# Fitting a Helical Minibinder to a SKP1-like Protein

The site on this SKP1-like protein poses a problem of mixed chemistry. Its helices expose nonpolar side chains, which are costly to leave in water, close to charged and polar groups, which are costly to bury without a partner. A binder has to accommodate both on one continuous face.

Target sequence: MITLRSSDGEEFAVTETVAKMSQTICHMIEDDCVDGTIPLPNVNSNILRLVIEYCNKHVPNEQPADGSNASQTDKETMAKWDKEFLNVDNSTLFNIILAANYLNIEGLLDLGCQKVADKMRGKTPEQIRETFDIKNDYSPEEEEEVRRENQWAFE

Starting binder sequence: SEEYFYRRRVRAERKISQSPNAPAIENIGKTLLRQFRKADFTEDEIRYNAAVIMYILAAILEILEAKQ

Backbone model:
């Protein structure tokens, strides 16, 4: 069992197999630098809980695959789970992406970035701005300056 | 509209390049571009949405910097 401590001090006990989904944590374990608790100063408890949930779902599971060889159905079930797992608000999505990048959890980083791409597909720039709550923070003066500065870059 | 998104892209690129957290954001950006290509976005579609992509990366940077 490995103990992880979030940035806000909450501790989570996970199996070594779950912890090794993170290449960063895996290297810490292999370097024999772990004397009990691995502090994760860039991941708060809410996000760490979600990261651990992802890792728990995606560790190799040898129990259920024995008799059925349901790998096609397993892939569809995992894809459905992944889609529901990232059905979260944008702040949570971005924090999951940051955590996956920090912890080097390649599958989670890929999934988070895939969600961003999927949310953009088939939408106009205005629809995407609404989707991600991107504010127009140009003042009237900045809008005029942008038009003048970038005339050479636009047709 | 296109001019507006171009300016936002340049502003976001400047903010990211000046941050000590640029390497983390760049890795996320590379992964995001990879996912666009897997989702069959053409290079023209990626370029068309480049300003929004940079806005998203700048928003992620702001979250990262708030933790520091």
């Amino acid at each position: 069992m490995i103990t992880l401590r979030s940035s806000d001090g909450e501790e989570f006990a996970v199996t070594e197999t779950v912890a090794k989904m993170s290449q960063t944590i895996c290297h810490m374990i292999e370097d024999d630098c772990v004397d009990g608790t691995i502090p994760l100063p860039n991941v708060n408890s809410n996000i760490l809980r979600l990261v651990i949930e992802y890792c728990n779902k995606h560790v190799p599971n040898e129990q259920p695959a024995d008799g059925s060889n349901a790998s096609q159905t397993d892939k569809e079930t995992m894809a459905k789970w992944d889609k529901e797992f990232l059905n979260v608000d944008n702040s949570t999505l971005f924090n999951i992406i940051l955590a996956a990048n920090y912890l080097n959890i390649e599958g989670l980083l890929d999934l988070g970035c895939q969600k961003v791409a999927d949310k953009m597909r088939g939408k106009t720039p205005e629809q995407i701005r609404e989707t991600f709550d991107i504010k127009n923070d140009y003042s009237p003066e900045e809008e005029e300056e942008v038009r003048r500065e970038n005339q050479w870059a636009f047709e | 509209s296109e001019e507006y998104f171009y300016r936002r892209r340049v502003r976001a690129e400047r903010k990211i390049s000046q941050s000590p957290n640029a390497p983390a954001i760049e890795n996320i950006g590379k992964t995001l571009l990879r996912q666009f290509r897997k989702a069959d976005f053409t290079e023209d579609e990626i370029r068309y949405n480049a300003a929004v992509i940079m806005y998203i990366l700048a928003a992620i940077l702001e979250i990262l910097e708030a933790k520091q």

The binder has 68 residues and meets the target with three helices. Every structure and every change in binding described here is a computed prediction, not a measurement. Each variant is made from, and compared with, the current lead, meaning the best design so far.

## Helix 2 and the opening turns of helix 1

With L32A, the predicted hold of the binder on the target loosens greatly. In helix 2 of the starting design, L32 rests against target C113 and V116, whereas the alanine variant cannot be placed on the target with confidence. Alanine lacks the reach of leucine, so the likely cause is a gap in the nonpolar interface. The starting design remains the current lead.

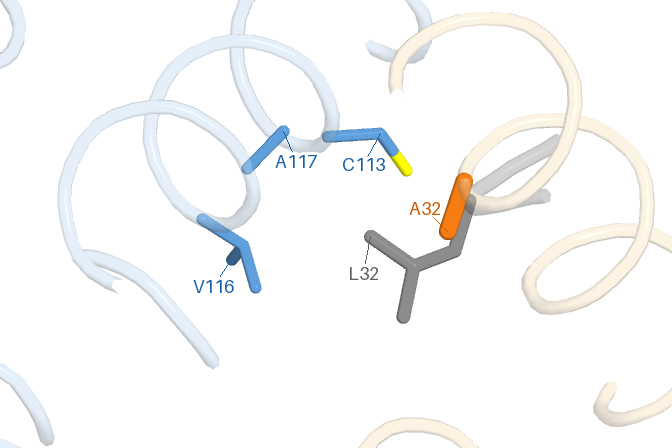
L32A is shown with target C113, V116 and A117, with the old side chain in gray, the new one in orange and target residues in blue. The close-ups each come from a single predicted structure, whose polar contacts are dashed; only those that persist from model to model count as bonds in the text.

There is reason to expect that R7L makes binding neither stronger nor weaker. The arginine, in helix 1, lies against target Y138 and V146, while the leucine meets V146, R147 and F154. Binder E3 and R14 gain salt bridges to target R147 and E149, respectively, and binder Y4 trades target Y138 for R129. These exchanges appear to balance, and the substitution is not kept.

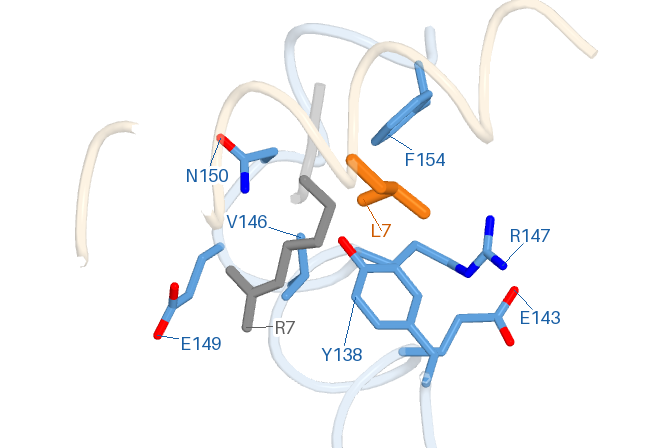
R7L is shown among target residues including Y138, V146, R147 and F154.

The variant combining F5E and F36L is one to keep, with much better predicted binding. In helix 1, F5 gives up its contact with target P125, and the glutamate finds no steady partner in this model. In helix 2, L36 covers target A117 and M120, as the phenylalanine does. Elsewhere, binder R11 settles against target E142, binder R8 approaches the like-charged target R129, and binder N49 draws back from target M120.

Leucine may fit its patch more comfortably than a rigid ring, and glutamate may temper the positive charge of helix 1. The contacts do not clearly explain so large a gain, however, and neither substitution can be credited alone. Both pass into the current lead.

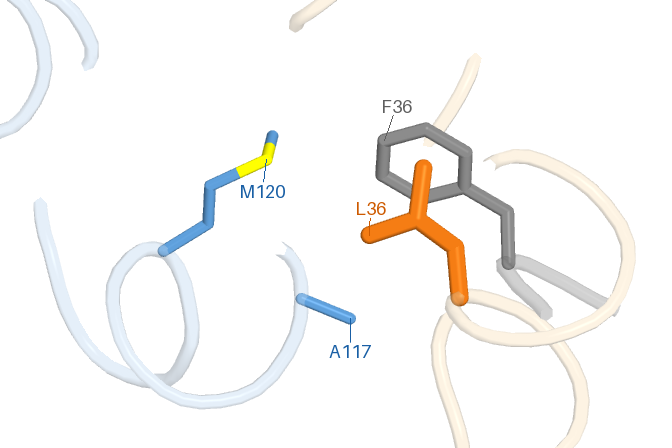
F36L is shown beside target A117 and M120.

## Helix 3 and its neighbors

Adding Y6F and I60L to the binder should leave binding about the same. Position 6, in helix 1, has no lasting contact with the target as either residue. Position 60, in helix 3, meets target F94 and L98 as either isomer, which suggests that this patch accepts both branching patterns. Binder I56 loses contact with target F94 and M120, while binder A24 and T31 gain contacts with target N101 and D110, respectively. Neither substitution is retained.

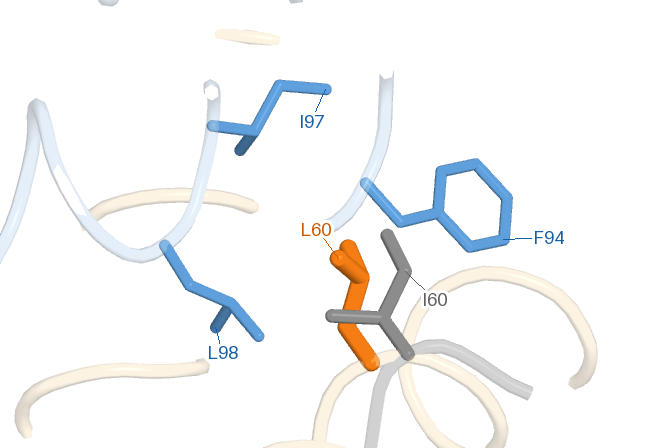
I60L is shown with target F94, I97 and L98.

With Y55E, the modelled hold on the target tightens. The tyrosine, in helix 3, leans on target I134. Glutamate preserves that contact and adds a salt bridge to target R129. Farther away, the backbone of binder A24 gains a hydrogen bond to target N101, and binder R11 loses some packing against target E142.

Glutamate probably suits this spot because it can serve two kinds of neighbor, offering its methylene groups to the isoleucine and its carboxylate to the arginine. The current lead now carries F5E, F36L and Y55E.

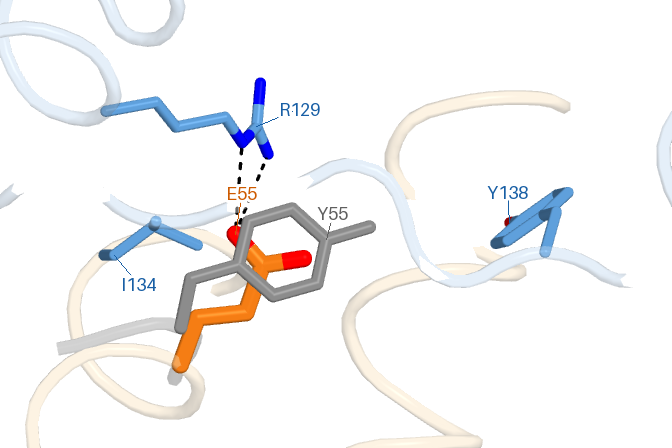
Y55E is shown with target R129, I134 and Y138.

A59I is expected to make binding neither stronger nor weaker. The alanine, in helix 3, only grazes target F94, while isoleucine reaches both F94 and I134. Covering more nonpolar surface is often favorable, but here the added contact brings no evident benefit, and the alanine stays.

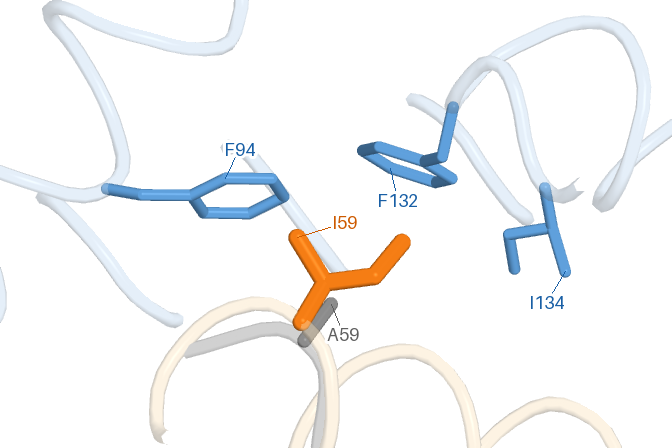
A59I is shown beside target F94, F132 and I134.

The N49Y variant brings no predicted gain and no loss. The asparagine, also in helix 3, sits at the fringe of target M120, K123, P125 and I128. Tyrosine lies against M120, P125 and I128 and forms a hydrogen bond to the K123 backbone. The cost of ordering a large side chain and stripping water from its hydroxyl may cancel these gains. The current lead is unchanged.

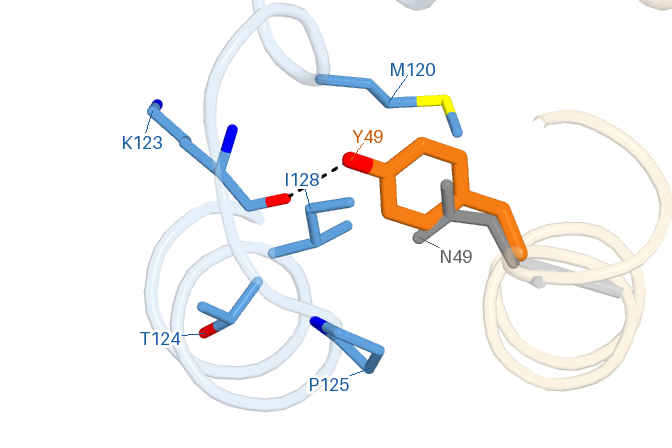
N49Y is shown among target residues including M120, K123, P125 and I128.

## The polar margins and flanking positions

Adding N27R should make binding no different. Both side chains form a hydrogen bond from helix 2 to target N101, although the variant loses the bond between N101 and the backbone of binder A24. The new positive charge finds no acidic partner, so arginine seems merely to repeat the work of asparagine. It is not adopted.

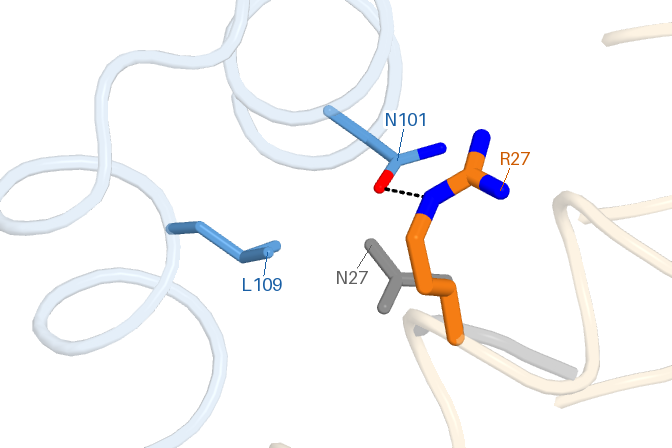
N27R is shown with target N101 and L109.

With Y4L and A59S together, the computed hold is essentially unchanged. In helix 1, leucine keeps the tyrosine's contact with target Y138 and adds V146. In helix 3, serine brushes target F94 and I134, remaining about as peripheral as alanine. Binder R11 loses its salt bridge to target E142. Taken with A59I, this suggests that position 59 tolerates a range of size and polarity. The pair is set aside.

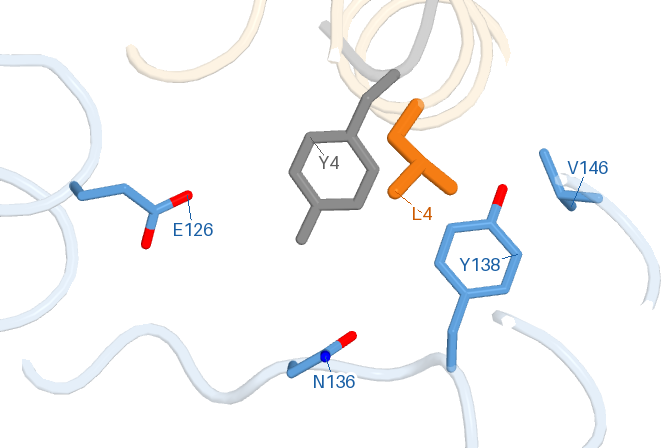
Y4L is shown with target E126, N136, Y138 and V146.

There is reason to expect that A51L makes binding weaker. At this helix 3 position, alanine and leucine alike make only glancing contact with target R129, so the contacts do not explain the loss. One possibility is that extra bulk hinders the arginine that binder E55 engages. The current lead keeps its alanine.

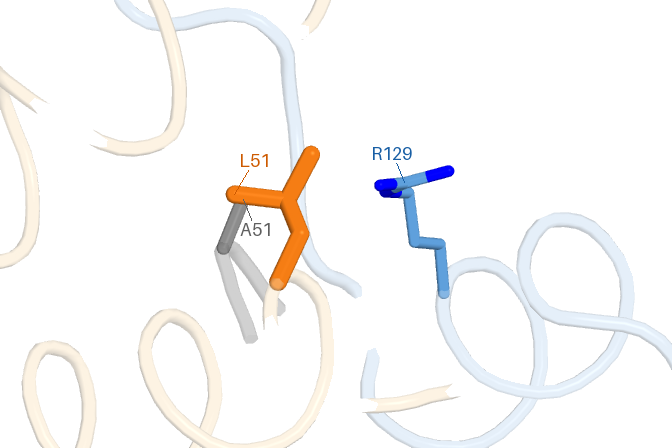
A51L is shown beside target R129.

The variant carrying Q35T and D40G is predicted neither to gain nor to lose. In helix 2, glutamine spans target D110, C113 and Q114, whereas the shorter threonine reaches only the last two. In the following loop, glycine gives up the aspartate's faint contact with target R121. Neither lost contact appears to matter much, and neither substitution is carried forward.

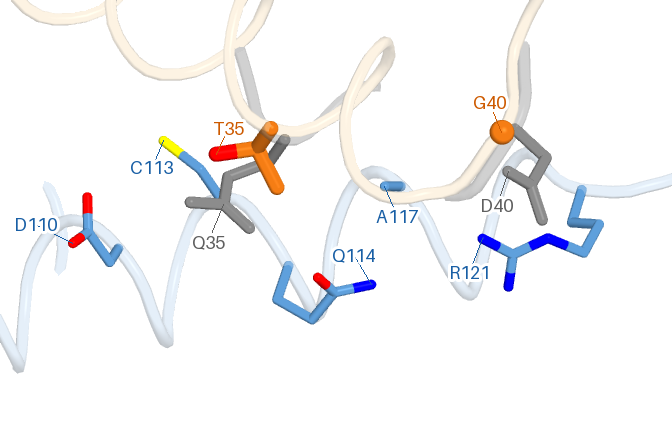
Q35T and D40G are shown with target D110, C113, Q114, A117 and R121.

Adding R11F should leave binding much as it is. The arginine, in helix 1, forms salt bridges with target D137 and E142, donates a hydrogen bond to the D137 backbone and lies along Y138. Phenylalanine loses the polar bonds and simply rests against Y138 and E142. Exposed salt bridges compete with water and often yield little net energy, which may explain why a ring can stand in for them. The arginine is retained.

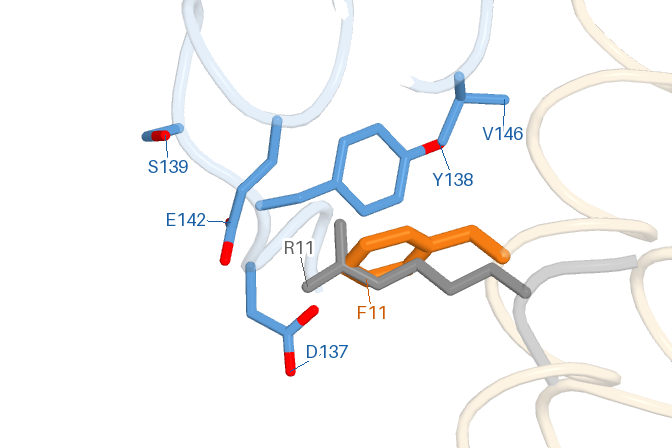
R11F is shown among target residues including D137, Y138 and E142.

## Across the face of the three helices

With I28T and V52Y, the predicted hold loosens sharply. In helix 2, I28 fits against target I97 and N101, but the smaller, more polar threonine scarcely reaches them. In helix 3, V52 meets target I128, while tyrosine spreads across P125, I128 and R129. Binder Y48 loses target P125 and binder I53 loses target M120, which binder N49 now contacts.

Threonine may leave one site underfilled, and tyrosine may displace its neighbors at the other. Their effects cannot be separated here, and both are rejected.

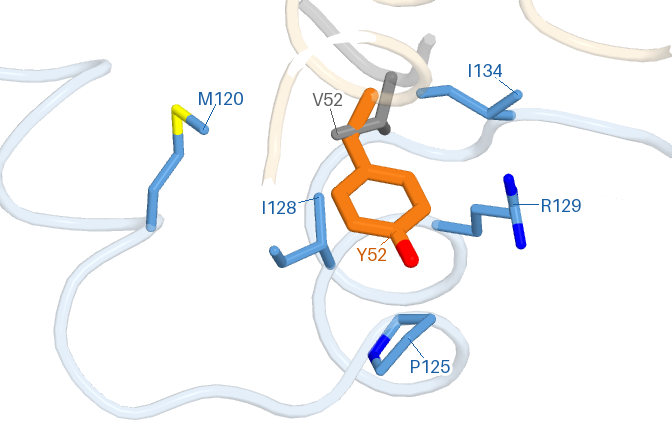
V52Y is shown with target M120, P125, I128, R129 and I134.

R7S and R8L together are expected to make binding neither stronger nor weaker. At binder position 7, serine keeps the contact with target V146, loses the salt bridge that R7 makes to target E149 in the current lead, and adds a backbone hydrogen bond to target Y138. Binder R8 lies against target R129 and makes backbone hydrogen bonds with target K135 and Y138, whereas leucine simply touches N136 and Y138. Relief of repulsion from R129 may offset the lost bonds. The current lead stands.

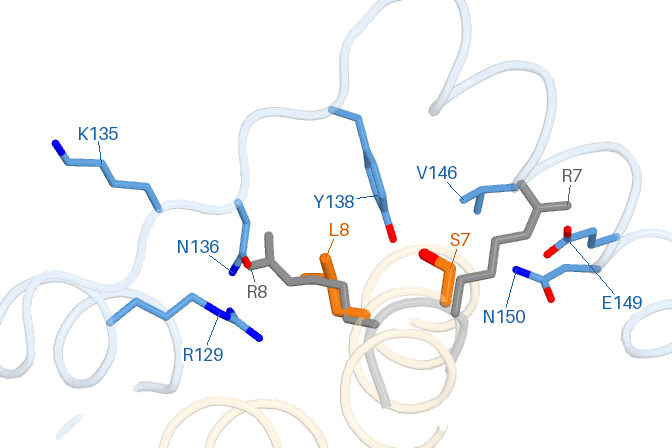
R7S and R8L are shown among target residues including R129, N136, Y138, V146 and E149.

The variant with D40W and E55Y is one to drop, with far worse predicted binding. In the binder loop, tryptophan lies against target R121, which the aspartate only skims. At position 55, tyrosine keeps target I134 and gains contact and a hydrogen bond with target D137, but forfeits the salt bridge to R129. Because this reverses the favorable Y55E, the lost charge pair probably explains part of the decline. The tryptophan's share is unknown.

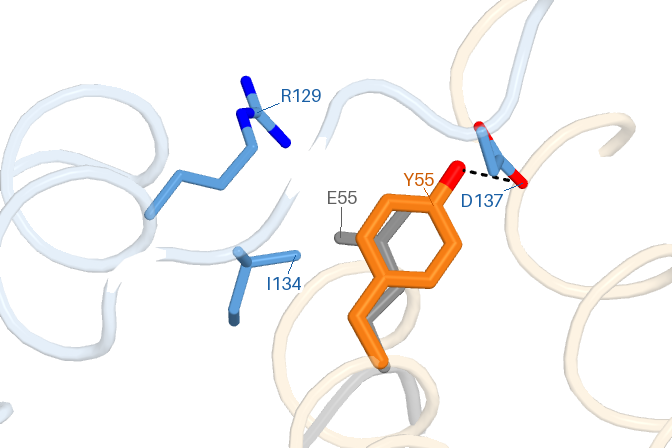
E55Y is shown with target R129, I134 and D137.

Adding K30D and Q35M, both in helix 2, should make no real difference to binding. Position 30 has no steady target partner with either charge, and methionine covers target D110, C113 and Q114 just as glutamine does. Binder R11 again loses its salt bridge to target E142 without evident cost. Position 35 thus seems to accept polar and nonpolar side chains alike. Neither substitution is kept.

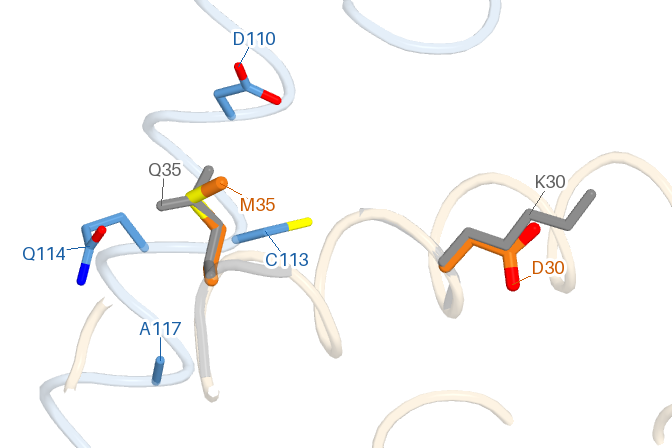
K30D and Q35M are shown with target D110, C113, Q114 and A117.

With E5R and E55F, the computed hold loosens. In the current lead, binder E5 does have a partner: it forms a salt bridge with target R129, despite lying near the like-charged target E126. Arginine at position 5 makes no steady contact, and phenylalanine at position 55 keeps target I134 but cannot form a salt bridge.

The binder also shifts on the target, and its R8, R11 and A24 lose interactions with target R129, E142 and N101, respectively. Removing both acidic partners of R129 is a plausible cause, although neither substitution is isolated here. The variant is discarded.

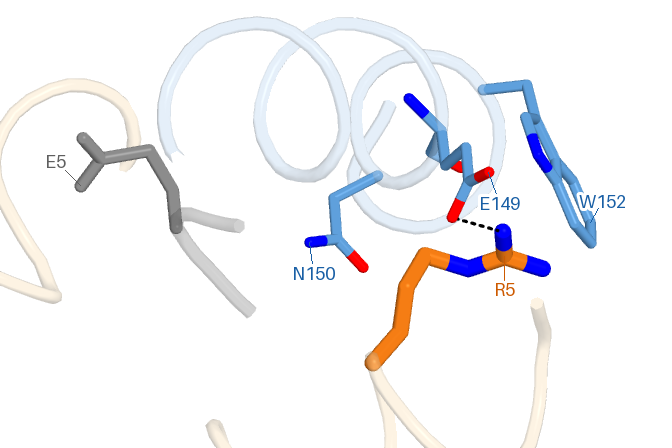
E5R is shown with target E149, N150 and W152, with the old binder laid onto the new pose.

## The interface as a whole

The best design of the series carries F5E, F36L and Y55E. It is predicted to bind far better than the starting design, and its interface is modelled with confidence.

Final binder sequence: SEEYEYRRRVRAERKISQSPNAPAIENIGKTLLRQLRKADFTEDEIRYNAAVIMEILAAILEILEAKQ

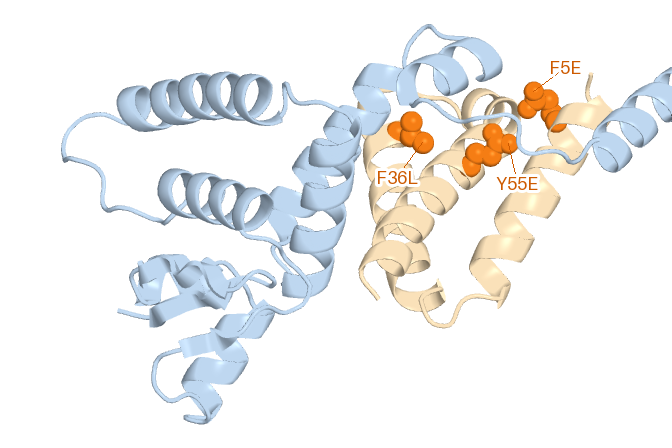
The whole final complex is shown with the target in pale blue, the binder in pale orange and the side chains that differ from the start as orange spheres.

The predictions favor a nonpolar center built from medium-sized aliphatic side chains. On helix 2, binder I28, L32 and L36 cover target I97, C113, V116, A117 and M120, with the clearest evidence for leucine at position 32. On helix 3, binder V52 meets target I128, while binder I56, I60, I63 and L64 cover the patch around target F94 and L98. Of those last four, only position 60 is varied, and it appears to accept leucine as well.

Beside this center, the predictions favor negative charge facing target R129, most clearly glutamate at binder position 55 and possibly also at position 5. Binder positions 4, 7, 8, 11, 27, 35, 49 and 59 tolerate the replacements tried, and extra contacts there bring no predicted advantage. The changes to avoid in the binder are shortening L32 to alanine, enlarging A51 to leucine, combining a polar residue at 28 with a bulky ring at 52, and trading the glutamate at 55 for an aromatic side chain.